Client: The site on this inorganic pyrophosphatase mixes oily side chains with acids, bases and exposed backbone. How does a binder cover such a surface and make up for the water it displaces?

The target: MLEPDFFDALDRLLATSELIVDRRHGTAHPRYPGIVYPVDYGYLAGTVSGDGQGIDVFRGSDRGRGVVGAFVTVDRGKRDTEVKLLVDCTIAEIVAVDALLGRLHLPRARLVR

The starting binder: VSPAERIQQMRDILRAIRPVLRAALAEFFGPEEITPETERRIDRKLERMRRQHEARVAREAAQ

The predicted pose of the binder on its target:
């Protein structure tokens, strides 16, 4: 299913893209103030950023690890899917991200590196 | 990494992601909801991502 070089290709994409953090670790979710982001959240932007087609990123505290996995989430309203990368996340941070997505009632599948 | 290699890398990523996106939709909405229209929507999304990436690669190579 996943090619052996899939996550290596994601690491190279990460290295050639600007990461824009728009929700910092510890800030409240804009719609649900009782829900707090457990890591930084943003997206990979380039010179064509802002089209809404960018790849979302959760960036944890374990700097230098690169892409350690991803979530594929389902948007019930749009009947669509999104890929959200896990960058520099510890195991505990991945668990916390999964819990965040669960509290937001977001169906998801995890891609394991 | 050459521009051609960057283009091929994104194509490989999108090819690998497609079956995962399809499987997630089938799991949540049911396999009967995966119609030819659903398949086209997935392909249009991936094609938009591919085109935007290639345009970025071309622009950066021209600098």
């Amino acid at each position: 299913m996943l090619e052996p070089d899939f996550f290596d290709a994601l690491d190279r994409l990460l290295a050639t893209s600007e990461l824009i953090v728009d929700r910092r670790h510890g800030t409240a979710h804009p719609r649900y103030p009782g829900i707090v982001y457990p890591v930084d959240y943003g997206y990979l932007a380039g010179t064509v950023s802002g089209d809404g087609q960018g790849i979302d990123v959760f960036r944890g505290s374990d700097r230098g690890r690169g892409v350690v996995g991803a979530f594929v989430t389902v948007d019930r309203g749009k009947r669509d899917t999104e890929v959200k990368l896990l960058v520099d996340c510890t195991i505990a941070e991945i668990v916390a991200v999964d819990a965040l997505l669960g509290r937001l009632h977001l169906p998801r599948a995890r891609l394991v590196r | 990494v050459s521009p051609a290699e960057r283009i091929q890398q994104m194509r490989d990523i999108l090819r690998a992601i497609r079956p995962v996106l399809r499987a997630a939709l089938a799991e949540f909405f049911g396999p009967e909801e995966i119609t030819p229209e659903t398949e086209r929507r997935i392909d249009r999304k991936l094609e938009r991502m591919r085109r935007q990436h290639e345009a970025r690669v071309a622009r950066e190579a021209a600098q």

Consultant: We can compare mutants of this two-helix minibinder, each against the parent sequence, meaning the best design so far. The structures and the changes in binding all come from computation, and no measurement confirms them.

Client: What does F29D do in the binder's first helix?

Consultant: It comes out far behind in the prediction. Phe29 rests against the target's Val74 and Arg79, whereas the aspartate mutant has no reliable bound arrangement. A short, charged side chain is probably a poor cover for valine and arginine's hydrocarbon stem.

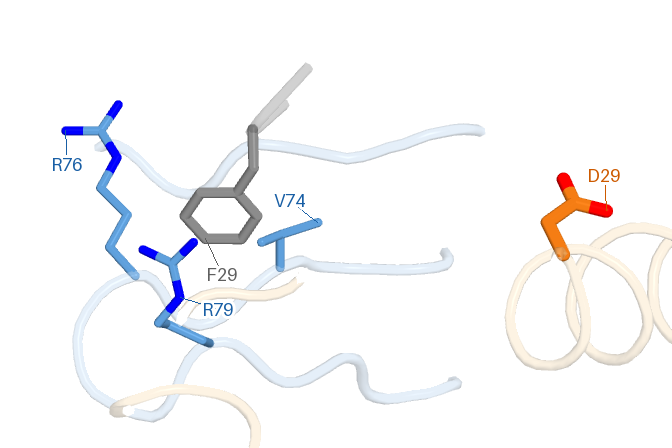
F29D laid onto the parent's pose, with the old side chain gray, the new one orange, and target Val74, Arg76 and Arg79 blue. Dashes in these pictures mark polar contacts in a single prediction; only those that persist from model to model count as bonds in the text.

Client: And E33Q, in the binder's loop?

Consultant: The prediction is about level. Glu33 forms a salt bridge with target Arg79, which glutamine only grazes. The charge pair seems to add little, perhaps because water competes for both partners.

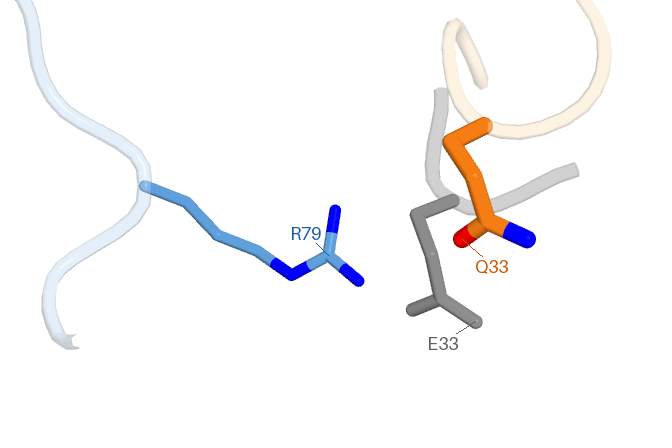
E33Q beside target Arg79.

Client: What about F29E?

Consultant: This mutant lands far behind in the prediction. The ring that covers target Val74 and Arg79 is gone, and the binder cannot be placed with confidence. Being one carbon longer than aspartate apparently does not make an acid acceptable here.

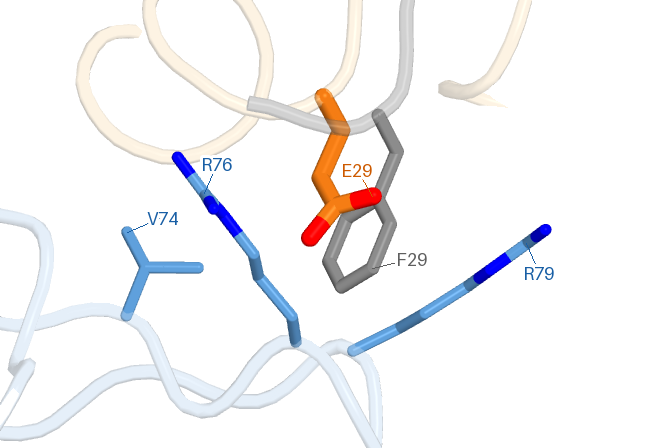
F29E with target Val74, Arg76 and Arg79.

Client: How does L25F fare in the first helix?

Consultant: It comes out far ahead in the prediction and becomes the parent sequence. Leu25 lies against target Asp80 and Thr81; phenylalanine lies against Arg79 and Thr81. Binder Leu21 also gains packing on target Thr81 and Glu82 and a backbone hydrogen bond to Thr81, while binder Phe28 leaves target Arg76. The broader ring may seat the helix better along this strand.

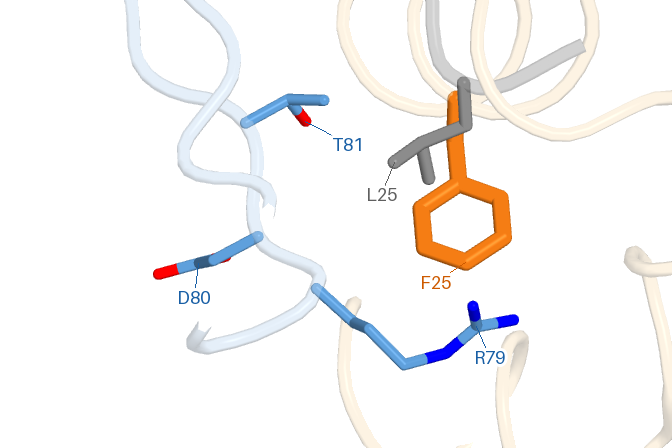
L25F with target Arg79, Asp80 and Thr81.

Client: What happens with M49E in the second helix?

Consultant: The prediction puts it behind. Met49 covers target Gly54 and Ile55, but glutamate finds no lasting partner. That loop probably suits a flexible nonpolar chain better than a charge that prefers water.

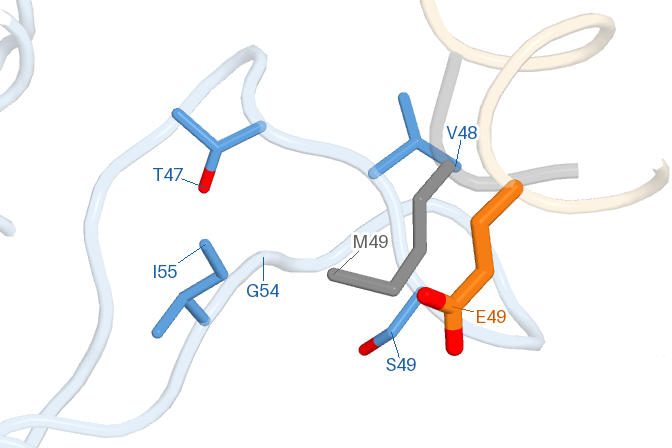
M49E near target Thr47, Val48, Ser49, Gly54 and Ile55.

Client: And I13K, in the first helix?

Consultant: It falls far behind in the prediction. Binder Ile13 nestles against Ala9, Leu10 and Leu13 of a target helix, and with lysine no convincing complex emerges. Burying a charge among those hydrocarbons is the likely cost.

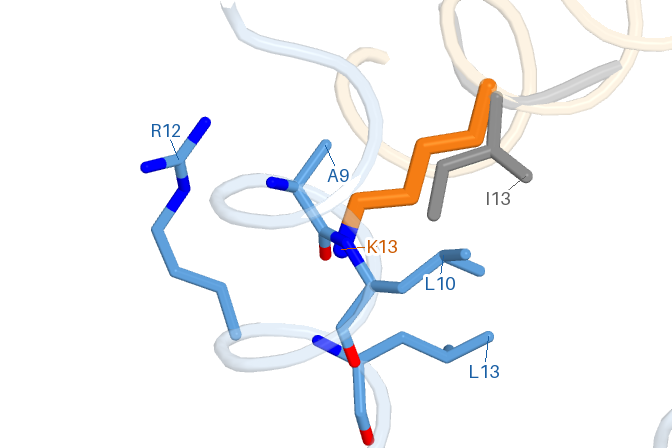
I13K laid onto the parent's pose, with target Ala9, Leu10, Arg12 and Leu13.

Client: Where does F29Q stand?

Consultant: Far behind the parent sequence in the prediction. Phe29 now spans target Val74, Arg76 and Arg79, and glutamine keeps only Arg76. Binder Glu33 gains a backbone hydrogen bond to target Arg79, but binder Leu21 loses its own to target Thr81. Since glutamine is neutral, the trouble at position 29 seems to extend beyond charge to polarity.

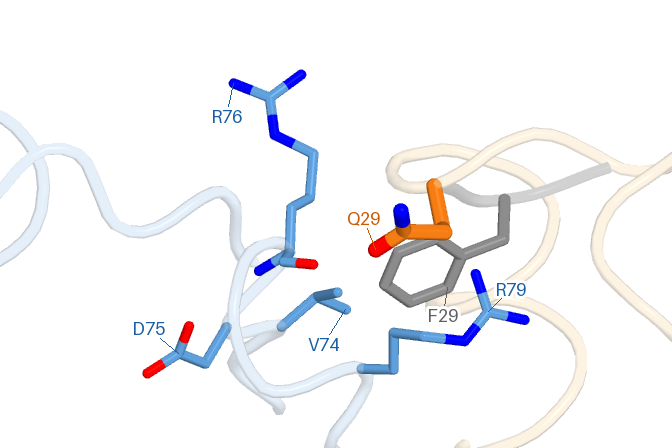
F29Q with target Val74, Asp75, Arg76 and Arg79.

Client: What does L21V do in the same helix?

Consultant: In the prediction it drops far behind. Valine still touches target Thr81, but lacks leucine's backbone hydrogen bond to it and the packing on target Glu82. New contacts elsewhere do not compensate. Valine is shorter and branches next to the backbone, so it may fit this strand poorly.

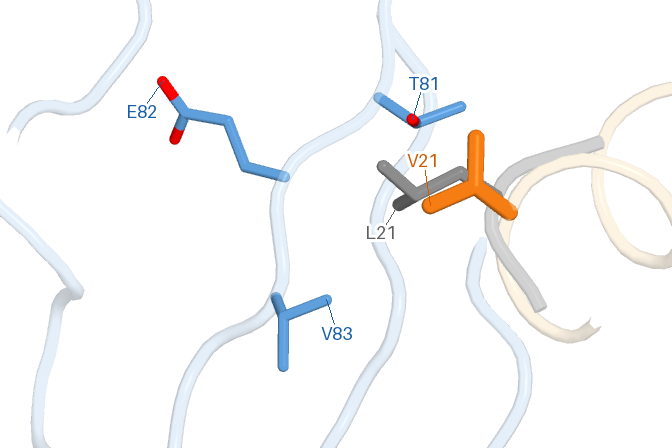
L21V with target Thr81, Glu82 and Val83.

Client: And A16G, earlier in that helix?

Consultant: It comes out roughly even in the prediction. Alanine's methyl group sits on target Phe6, while glycine only brushes Phe6 and Leu2. That small contact appears dispensable.

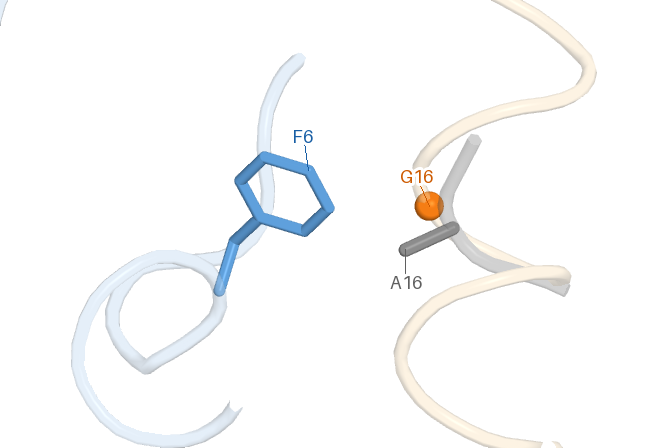
A16G beside target Phe6.

Client: How about I13L?

Consultant: This one comes out ahead in the prediction, so the parent sequence now carries I13L with L25F. Leucine meets the same target residues as isoleucine: Ala9, Leu10 and Leu13. Nearby, binder Val20 replaces binder Ile17 against target Phe6. Different branching may improve the fit, though the contacts alone do not explain the gain.

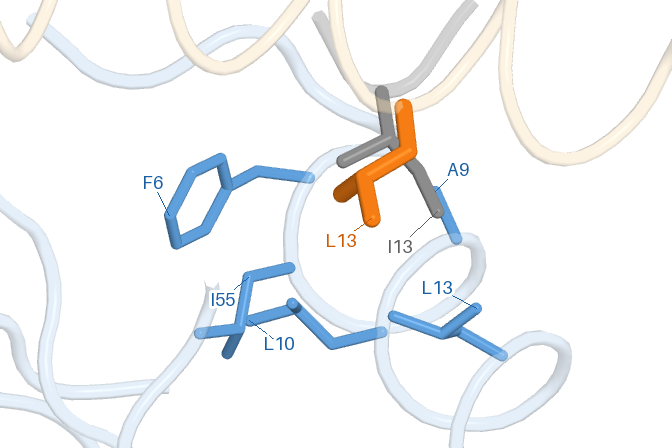
I13L among target Phe6, Ala9, Leu10, Leu13 and Ile55.

Client: What comes of F28V, late in the first helix?

Consultant: Predicted binding is about unchanged. Phe28 touches target Val74, Pro107 and Arg108; valine keeps the first two and trades Arg108 for Arg76. Although binder Leu21 and Ala24 each lose a contact with target Thr81, a smaller nonpolar group seems sufficient. The parent sequence keeps phenylalanine.

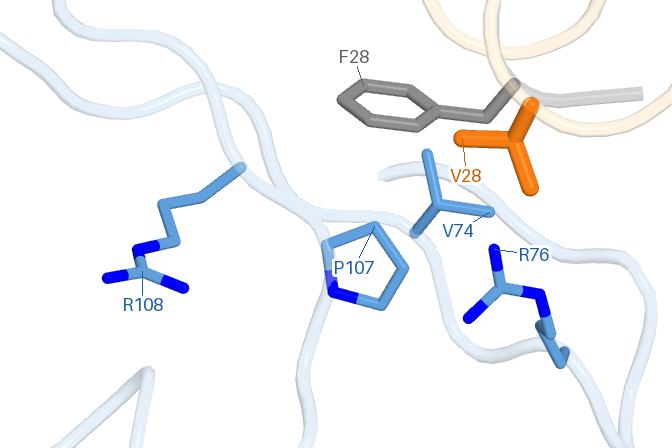
F28V with target Val74, Arg76, Pro107 and Arg108.

Client: And F29L next door?

Consultant: It runs level in the prediction and is not carried forward. Leucine retains target Val74 and Arg76 while letting go of Arg79. Set beside the three polar substitutions, this suggests that the position needs nonpolar bulk, which need not be aromatic.

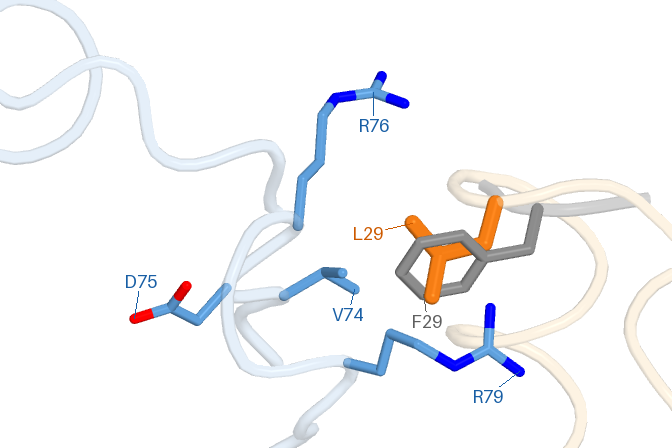
F29L with target Val74, Asp75, Arg76 and Arg79.

Client: What does H53M do in the second helix?

Consultant: The mutant comes out far behind in the prediction. His53 shares a backbone-to-backbone hydrogen bond with target Gly46, whereas methionine leans on target Thr47, and binder Val20 loses target Leu111. Methionine has the same backbone atoms, so histidine's side chain may help indirectly by positioning them.

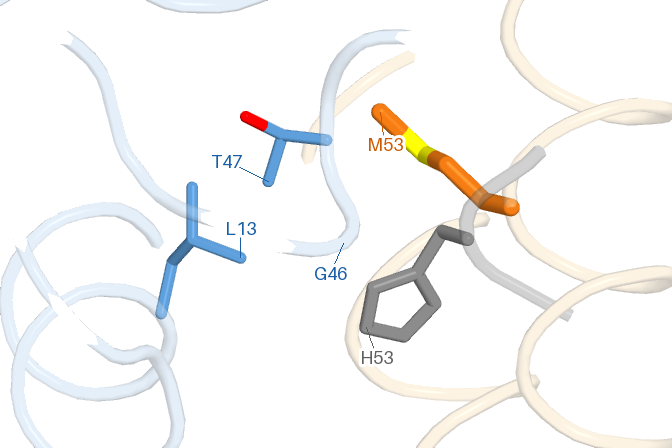
H53M with target Leu13, Gly46 and Thr47.

Client: And R41A in that helix?

Consultant: The prediction shows little difference. Arg41 hydrogen-bonds to the backbone of target Lys78 and Arg79, while alanine makes no persistent contact. Those bonds may barely repay the cost of immobilizing a long side chain.

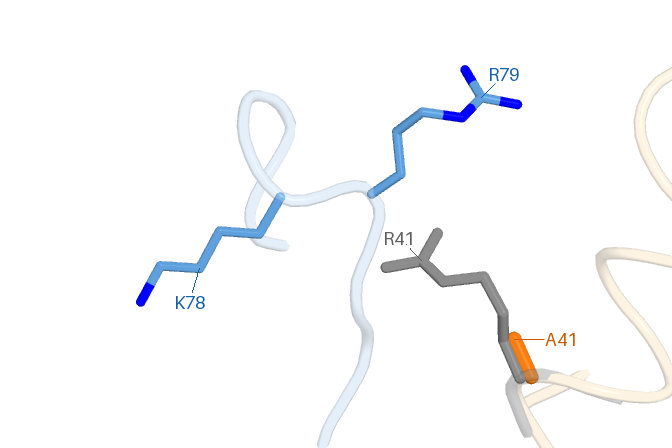
R41A with target Lys78 and Arg79.

Client: How does P19D fare, midway along the first helix?

Consultant: It ends up behind in the prediction. Pro19 only skims target Glu3, and aspartate holds on to nothing. Contacts shift elsewhere: binder Leu13 and Ile17 gain target Phe6, while binder Val1 and Arg6 lose target Thr16. Repulsion from Glu3 or an altered helix shape could be responsible.

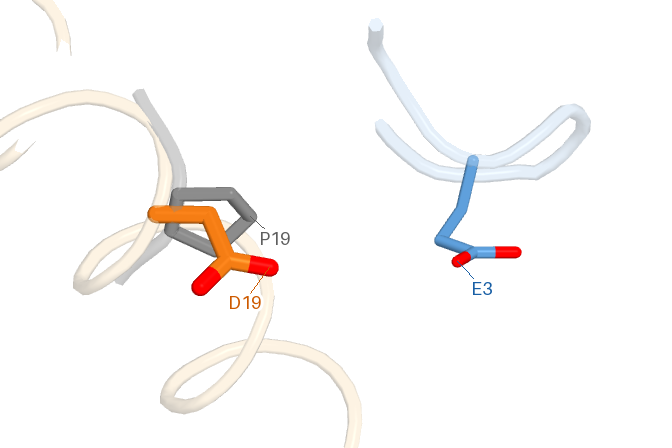
P19D near target Glu3.

Client: What about R6V, near the binder's N-terminus?

Consultant: That comes out behind in the prediction. Arginine's hydrogen bond to the backbone of target Thr16 gives way to simple packing, and binder Arg56 loses its salt bridge with target Glu18. Valine's side chain cannot donate a hydrogen bond, which may account for the drop.

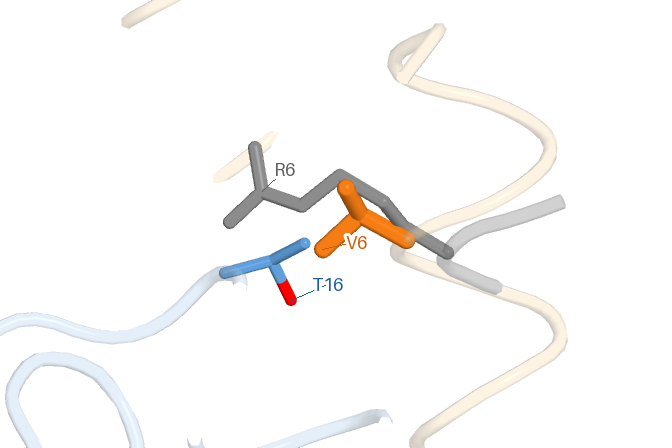
R6V beside target Thr16.

Client: What does E33Q do in the current parent sequence?

Consultant: It is again a near tie in the prediction. The salt bridge to target Arg79 becomes a hydrogen bond, so a neutral amide appears to serve about as well as the acid.

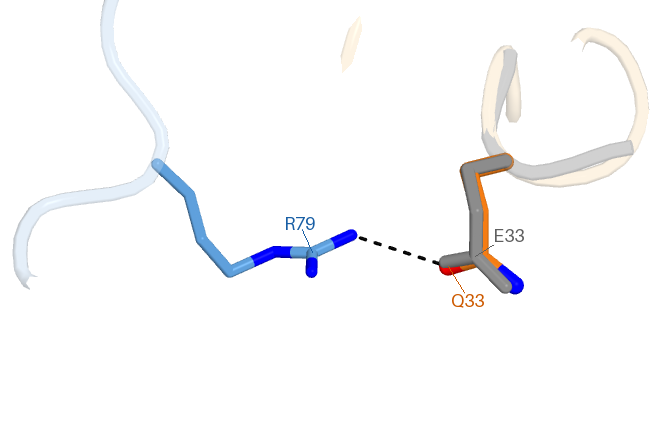
E33Q with target Arg79.

Client: And A24P in the first helix?

Consultant: The prediction places it far behind. Ala24 tucks against target Val72 and Thr81, but the proline mutant has no dependable docked position. Proline lacks the backbone hydrogen that a helix uses for bonding, and probably distorts this closely packed stretch.

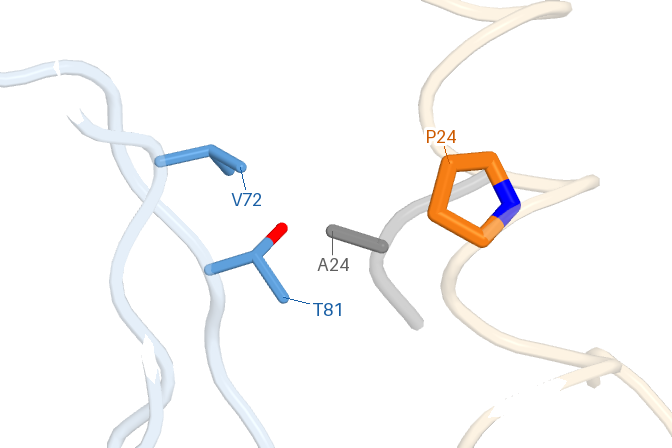
A24P laid onto the parent's pose, with target Val72 and Thr81.

Client: What about R15P in the same helix?

Consultant: It stays about level in the prediction. Arg15 hardly reaches target Glu3, and proline has no stable contact. Binder Ala16 and Val20 lose some packing, while binder Gln9 gains a hydrogen bond to target Thr16. Proline may be easier to accommodate at the rim of the interface.

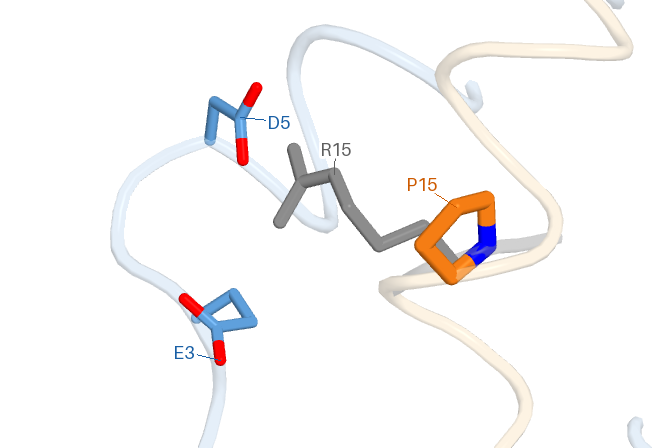
R15P near target Glu3 and Asp5.

Client: Which design is best overall?

Consultant: The one carrying I13L and L25F, which comes out far ahead of the start in the prediction and has a confidently modelled interface.

Its sequence: VSPAERIQQMRDLLRAIRPVLRAAFAEFFGPEEITPETERRIDRKLERMRRQHEARVAREAAQ

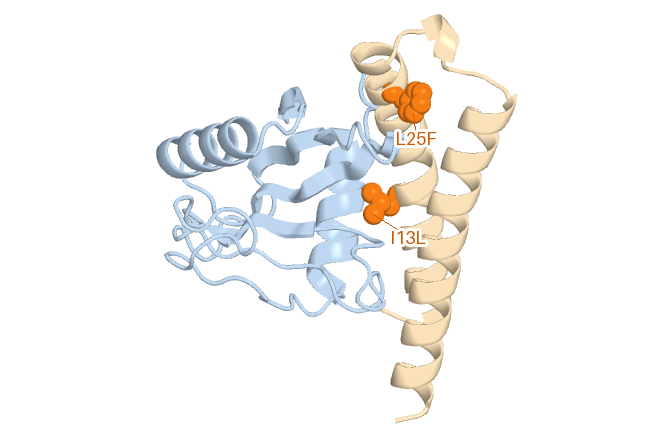
The final complex, with the target pale blue, the binder pale orange and the side chains changed by I13L and L25F as orange spheres.

Client: So what does this target want from a binder?

Consultant: The predictions favor a well-fitted nonpolar face on the binder's first helix. That means leucine at 13 against the target's helix, leucine at 21 and phenylalanine at 25 along the target strand around Thr81, alanine at 24, and phenylalanine or leucine at 29 over target Val74. Around that core, they favor keeping binder Met49 and His53 against the target's loops, Arg6 for its bond to the target's backbone, and Pro19.

They disfavor polar or charged side chains at binder position 29, lysine at 13, acids at 19 and 49, valine at 21 and proline at 24. Binder positions 15, 16, 28, 33 and 41 tolerate the single substitutions tried, even where a salt bridge or hydrogen bond disappears, so the predictions favor securing the nonpolar fit first and judging each polar contact individually.